# A nanobody against a helix-turn-helix transcriptional regulator

The target was a helix-turn-helix transcriptional regulator from Oscillospiraceae, possibly a single domain of it.

Target sequence: MGTKTIGVVIKRFREKQRLSQEVLSGLANIDRSHLSKIELGLRSPTVNVLYKIADALNIKASDILIEAEKEECEEECLDKSAHKNRS

Starting nanobody, numbered sequentially along the chain: QVQLQESGGGLVQAGGSLRLSCAASGTTYPINVAGWYRQAPGKERELVAGITRGGNTGYADSVKGRFTISRDNAKNTVYLQMNSLKPEDTAVYYCAVGLRLSGSGGRYKYYWGQGTQVTVSS

Co-folded model of the target and the binder:
Amino acid sequence: MGTKTIGVVIKRFREKQRLSQEVLSGLANIDRSHLSKIELGLRSPTVNVLYKIADALNIKASDILIEAEKEECEEECLDKSAHKNRS
Amino acid sequence: QVQLQESGGGLVQAGGSLRLSCAASGTTYPINVAGWYRQAPGKERELVAGITRGGNTGYADSVKGRFTISRDNAKNTVYLQMNSLKPEDTAVYYCAVGLRLSGSGGRYKYYWGQGTQVTVSS
Repeated sequence: MGTKTIGVVIKRFREKQRLSQEVLSGLANIDRSHLSKIELGLRSPTVNVLYKIADALNIKASDILIEAEKEECEEECLDKSAHKNRS
Repeated sequence: QVQLQESGGGLVQAGGSLRLSCAASGTTYPINVAGWYRQAPGKERELVAGITRGGNTGYADSVKGRFTISRDNAKNTVYLQMNSLKPEDTAVYYCAVGLRLSGSGGRYKYYWGQGTQVTVSS
């Protein structure tokens, strides 16, 4: 699971709810700069930080991980399907 | 059916105060997270204040120090105290309440109020 993928997924959930980073970081009780770095893929969230973010978004931490795994699996599955069709 | 009853909006002069209330009914689930969004004419909806079940709060920069969000868990109600109101605070204010519902795989859902108009005259 890439740090960039988790950050993109977190940003997507935050923007769907029309939350600023200022609001989400306050709700999650983390620094706004920390949230910004996580969303940009410059820092990986700890498990504890991931739970704080998910709770503030009113979702499960597993929802974030599932979405991130789906994106990586879809890219990988499409790539494998394309190679299989070549043979 | 989950329903949100909003109240406390109206017309107030600049520098005045209003207190918005949002009561959740039709559910036995506690409020997991709640907030007020506002939408002024021609602008996108923005969240101005939010509160978690644990009491963590988040505020937009434009309202910090003037607005205070709070909750009463016994009444399943969320409040927004708006002080030092300015004409730019004029908007429709919407309550949003997040619940965790069993039976849908433990999924969290958001419910929205109908909106209450806040008008701040100069």

All structures and binding effects described here were computed, and none was measured.

## CDR3 and CDR2 at the target surface

Round 1 introduced p.Tyr108Asp in the nanobody's CDR3, where the tyrosine lay against target Asn58, Ile59 and Lys60. Predicted affinity fell sharply. The variant could not be placed reliably on the target, perhaps because a short, charged carboxylate is costly to strip of water at this spot. The starting design remained the running best.

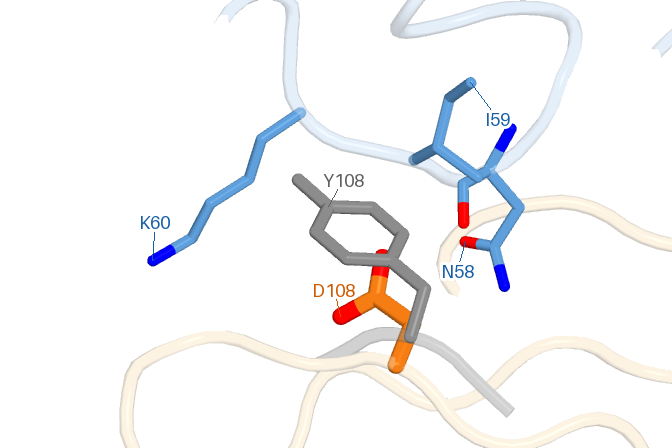
Close-up of p.Tyr108Asp with target Asn58, Ile59 and Lys60, showing the old side chain in gray, the new one in orange and target residues in blue. The close-ups each come from a single predicted structure, whose polar contacts are dashed; the text follows the consensus of the predictions, so the two can differ.

In round 2, p.Asn56Leu replaced a CDR2 asparagine that touched target Leu27 and hydrogen-bonded to its backbone. The replacement was predicted to impair binding severely and was dropped. No dependable pose emerged. Although leucine might seem a natural partner for Leu27, a branched, nonpolar side chain may fit poorly beside exposed backbone.

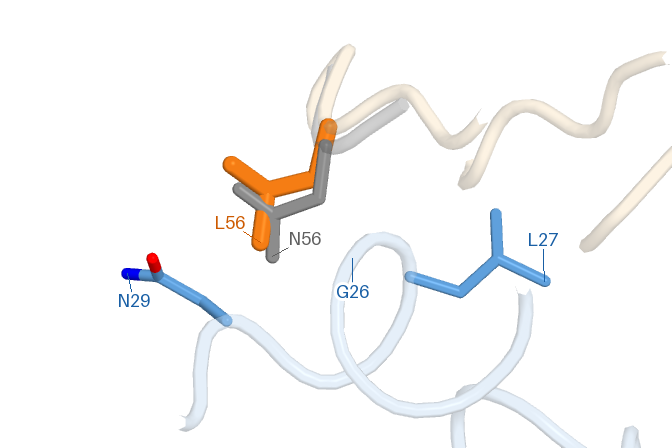
The p.Asn56Leu variant laid onto the earlier design's pose, with target Gly26, Leu27 and Asn29.

Round 3 tested p.Gly98Ser at a CDR3 glycine that only grazed target Asn58. This variant was expected to be a far weaker binder and was set aside. Its position on the target was uncertain. Serine is a small addition, so the site may have no spare room, or may need a backbone conformation that glycine adopts most easily.

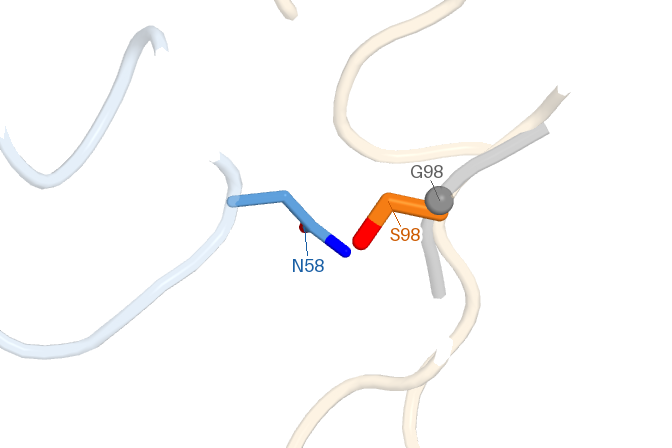
The p.Gly98Ser variant laid onto the earlier design's pose, with target Asn58.

## CDR3 beside target Gln17 and Asn58 to Lys60

Round 4 brought p.Tyr110Trp. This CDR3 tyrosine rested against target Gln17 and Asn58, and formed hydrogen bonds to Gln17 and the backbone of Leu57. Predicted affinity rose, and the variant became the running best. Tryptophan kept the packing against Gln17 and Asn58 but made neither hydrogen bond. Its broader ring probably covered these residues well enough to outweigh the loss, as a hydrogen bond at an interface often does little more than replace one to water.

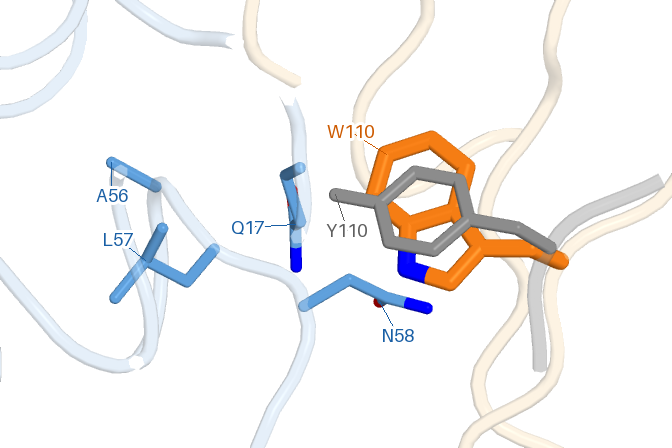
Close-up of p.Tyr110Trp with target Gln17, Ala56, Leu57 and Asn58.

In round 5, p.Tyr108Gly removed the CDR3 ring that lay across target Asn58, Ile59 and Lys60. The replacement was predicted to improve binding, and it joined Trp110 in the running best. Glycine scarcely reached Asn58, and the nanobody's Tyr37 lost its packing against target Gln17, but its Arg100 gained a hydrogen bond to the backbone of target Ile59. The extra space or flexibility may have let CDR3 settle more favorably.

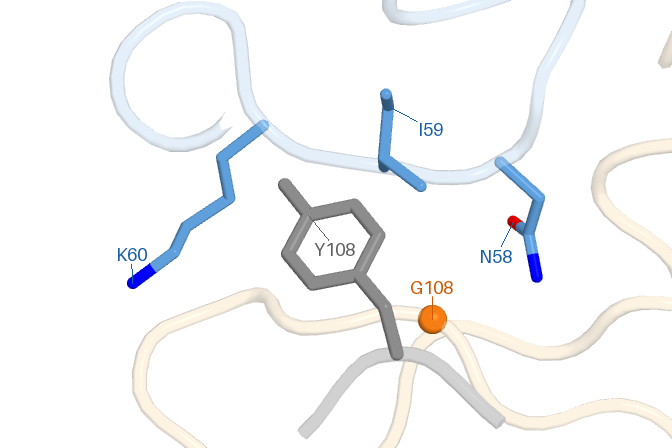
Close-up of p.Tyr108Gly with target Asn58, Ile59 and Lys60.

Round 6 reversed a charge in CDR3 with p.Lys109Glu, at a lysine in only marginal contact with target Asn58. Predicted affinity was about the same, so lysine stayed. Glu109 hydrogen-bonded to Asn58 through its own backbone, and the nanobody's Val33 gained contact with target Ala56, without a net benefit. The charge of this side chain appeared to matter little.

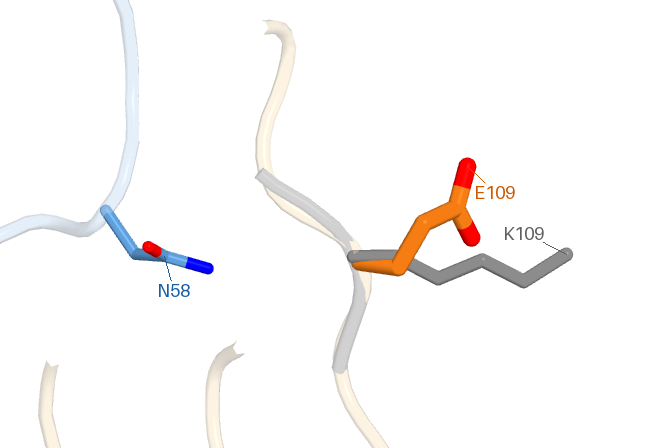
Close-up of p.Lys109Glu with target Asn58.

For round 7, the replacement was p.Leu99Tyr, at a CDR3 leucine that brushed target Asn58. It was expected neither to help nor to hurt, and was not carried forward. Tyrosine made equally little contact, suggesting that the side chain lay mostly outside the interface.

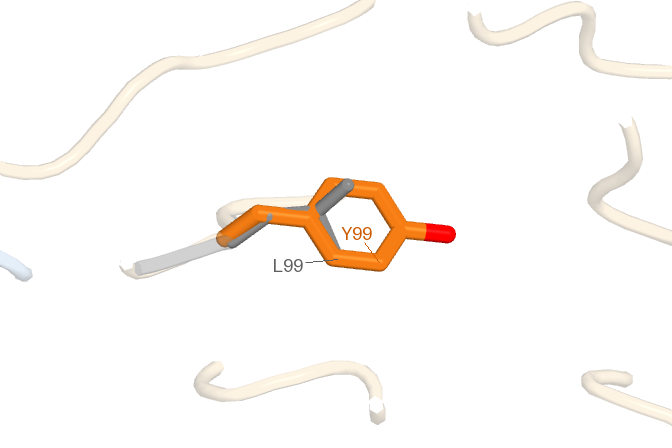
Close-up of p.Leu99Tyr, with no target residue near enough to be drawn.

Round 8 placed a long, positive side chain in CDR3 with p.Gly98Arg, where glycine lightly touched target Asn58. Predicted affinity was far lower, and the running best stood. As with serine, no reliable pose was found, consistent with a site too tight or too conformationally restricted for a side chain.

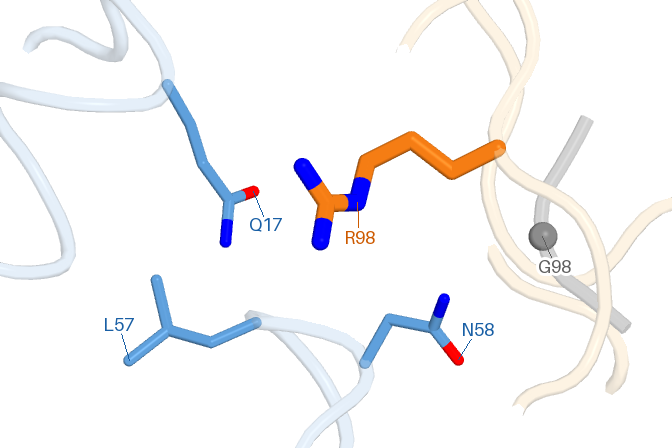
Close-up of p.Gly98Arg with target Gln17, Leu57 and Asn58.

In round 9, p.Gly108Phe put a ring back where the CDR3 glycine just reached target Asn58. The variant was expected to be a much weaker binder than the running best and was discarded. Phenylalanine packed against Asn58, Ile59 and Lys60 as tyrosine had, while the nanobody's Arg100 lost its hydrogen bond to the Ile59 backbone. Bulk here probably disturbed the loop by more than the added contacts could repay.

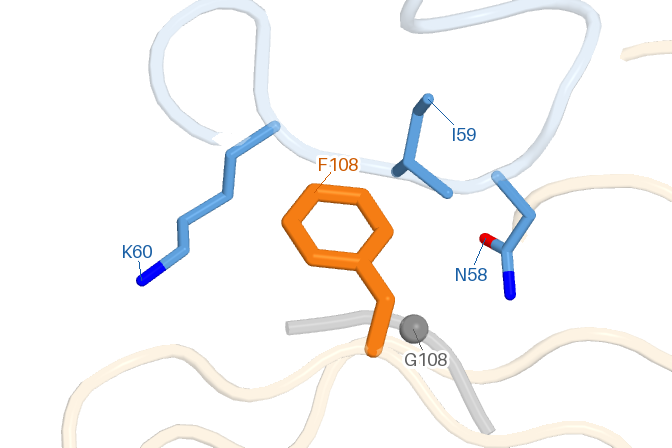
Close-up of p.Gly108Phe with target Asn58, Ile59 and Lys60.

Round 10 tried a negative side chain, p.Gly98Glu, at the CDR3 glycine bordering target Asn58. It was expected to hurt greatly, and glycine was retained. Again the complex could not be modelled with confidence. Since neutral, positive and negative residues had fared alike, size or backbone geometry was a likelier cause than charge.

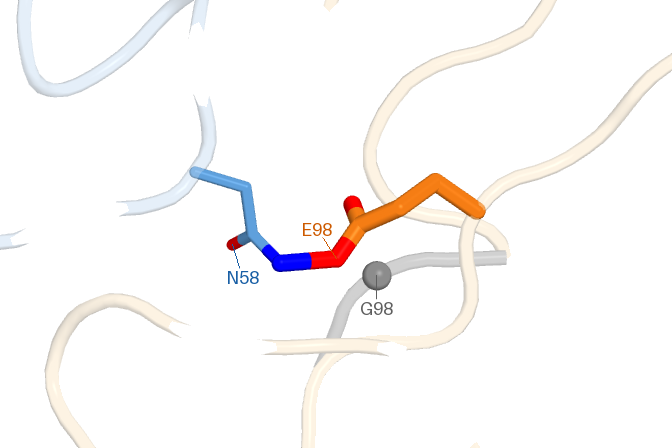
Close-up of p.Gly98Glu with target Asn58.

Round 11 preserved a charge with p.Lys109Arg, at the CDR3 lysine that skimmed target Asn58. Predicted affinity held steady, and the running best was unchanged. Arginine formed a backbone hydrogen bond to Asn58, just as glutamate had. Such a bond needs no particular side chain, which may explain why opposite charges behaved alike.

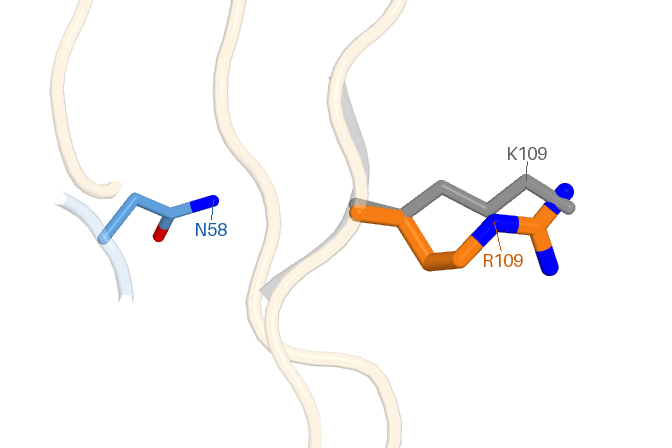
Close-up of p.Lys109Arg with target Asn58.

In round 12, p.Gly108Leu substituted an aliphatic residue for the CDR3 glycine at the edge of target Asn58. Predicted affinity fell steeply, so glycine stayed. Leucine lay against Asn58 and Ile59, this time without loss of the nanobody's Arg100 hydrogen bond. That bond therefore could not be the whole explanation at position 108. Glycine's small size or backbone freedom fitted the results better.

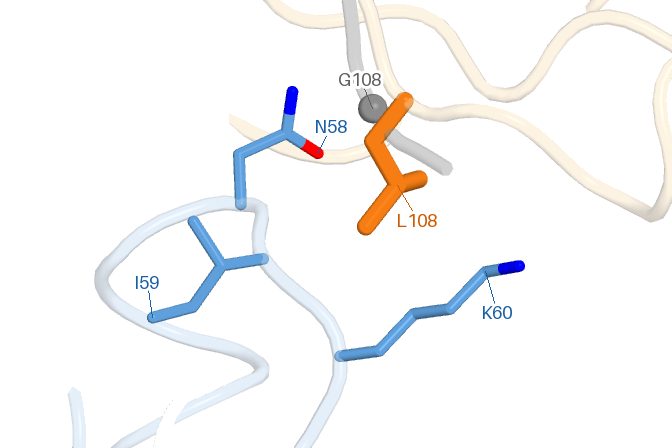
Close-up of p.Gly108Leu with target Asn58, Ile59 and Lys60.

## CDR2 along the target helix from Glu22 to Leu27

Round 13 removed a hydroxyl with p.Tyr59Phe, from a CDR2 tyrosine in faint contact with target Glu22 and Val23. The variant was expected to bind about as well as the running best and was not adopted. Phenylalanine kept the same light contacts, so the hydroxyl seemed to contribute little.

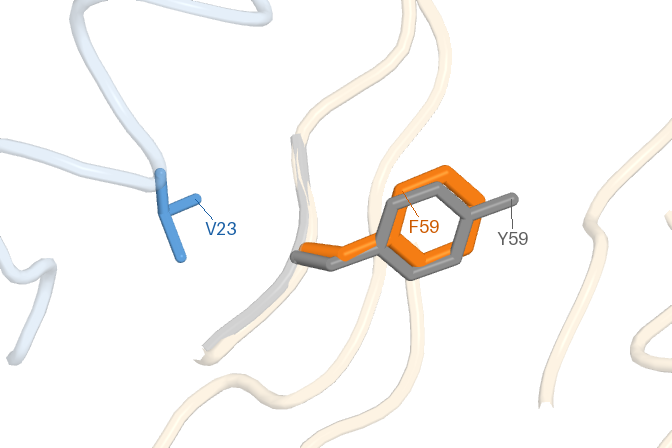
Close-up of p.Tyr59Phe with target Val23.

Round 14 shortened a CDR2 side chain with p.Asn56Ser. In the running best, the asparagine sat against target Leu27 and Asn29, without its earlier hydrogen bond. Predicted affinity was essentially unchanged, and asparagine remained. Serine kept the Leu27 contact and gave up the one with Asn29. Taken with the leucine result, this suggested that being compact and polar mattered more here than any one bond.

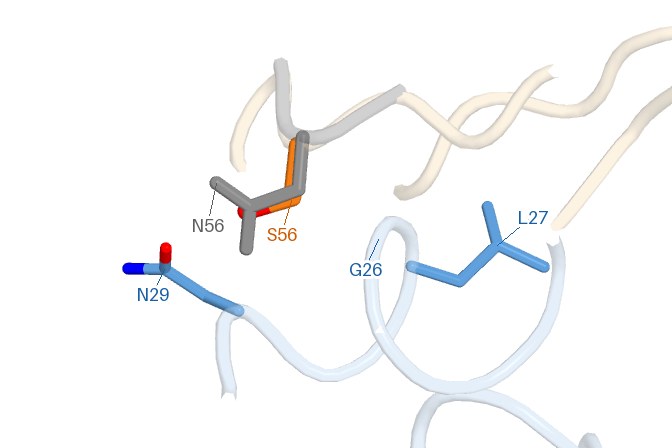
Close-up of p.Asn56Ser with target Gly26, Leu27 and Asn29.

## The two ends of CDR3

In round 15, p.Trp110Lys replaced the CDR3 ring that covered target Gln17 and Asn58. The replacement was predicted to impair binding and was left out. Lysine made only slight contact with Gln17, and a new salt bridge between the nanobody's Arg107 and target Asp63 did not compensate. A slender, flexible chain probably could not supply the flat surface offered by an aromatic ring.

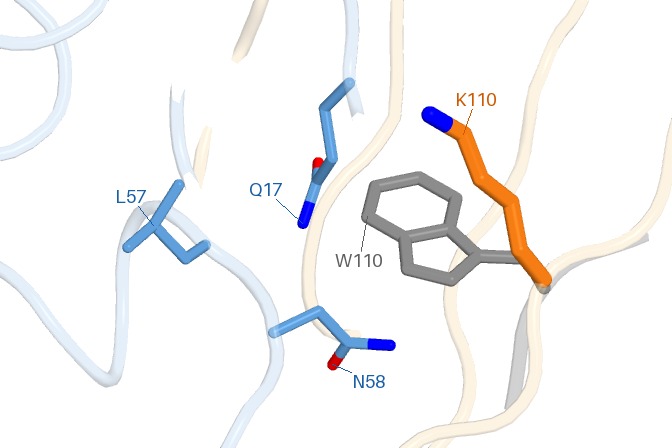
Close-up of p.Trp110Lys with target Gln17, Leu57 and Asn58.

Round 16 introduced p.Gly98Pro at the CDR3 glycine that grazed target Asn58. Predicted affinity was much lower, and the running best was kept. Proline packed against Asn58, but the nanobody's Asn56 lost contact with target Asn29, and its Arg100 lost both a salt bridge to target Asp55 and the hydrogen bond to the Ile59 backbone. Added bulk or a constrained backbone at position 98 may thus have shifted the wider interface.

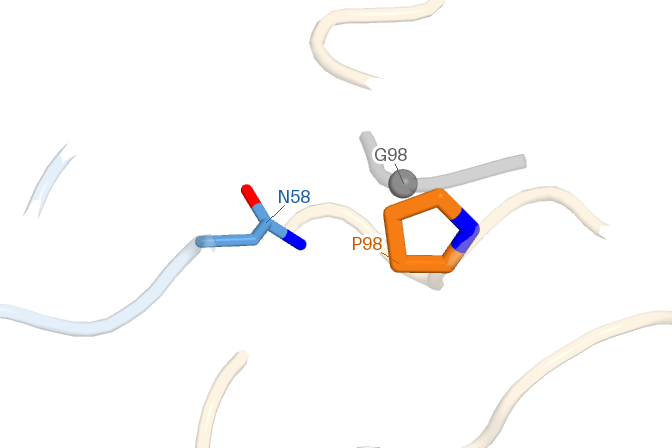
Close-up of p.Gly98Pro with target Asn58.

## The interface as a whole

The best design overall was p.Tyr108Gly/p.Tyr110Trp. It was expected to be a stronger binder than the starting nanobody, and its interface was modelled with moderate confidence.

Final sequence: QVQLQESGGGLVQAGGSLRLSCAASGTTYPINVAGWYRQAPGKERELVAGITRGGNTGYADSVKGRFTISRDNAKNTVYLQMNSLKPEDTAVYYCAVGLRLSGSGGRGKWYWGQGTQVTVSS

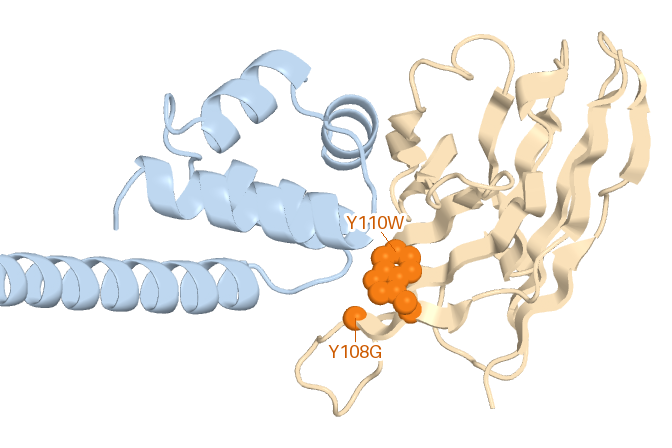
The whole final complex, with the target in pale blue, the nanobody in pale orange and the side chains that differ from the start as orange spheres.

The predictions favored a binder that gathered around target Asn58. The nanobody's Asn32 hydrogen-bonded to it, Val33 lay against it, and Trp110 covered both it and Gln17. Position 110 called for a broad aromatic side chain, with tryptophan preferred to tyrosine and lysine disfavored. Nearby, Arg100 engaged target Asp55 and the Ile59 backbone.

Framework and CDR2 residues carried the rest of the modelled interface. The nanobody's Tyr37 hydrogen-bonded to the backbone of target Gln17, while Glu44, Asp61 and Lys64 formed salt bridges with target Arg18, Arg32 and Glu22, respectively. Its Leu47 met target Leu19 and Val23, and Thr52 and Asn56 met target Leu27. Like charges remained close between nanobody Asp61 and target Glu22, and between nanobody Arg107 and target Lys60. Of these residues only Asn56 was varied, so the value of the others, like that of Asn32, Val33 and Arg100, was untested.

Among the residues tried, the predictions favored glycine at nanobody positions 98 and 108 and a small polar residue at 56, and were indifferent to the replacements at 59, 99 and 109. What they argued against was any added side chain at 98 or 108, even one that made more contacts, along with leucine at 56 and loss of the aromatic ring at 110.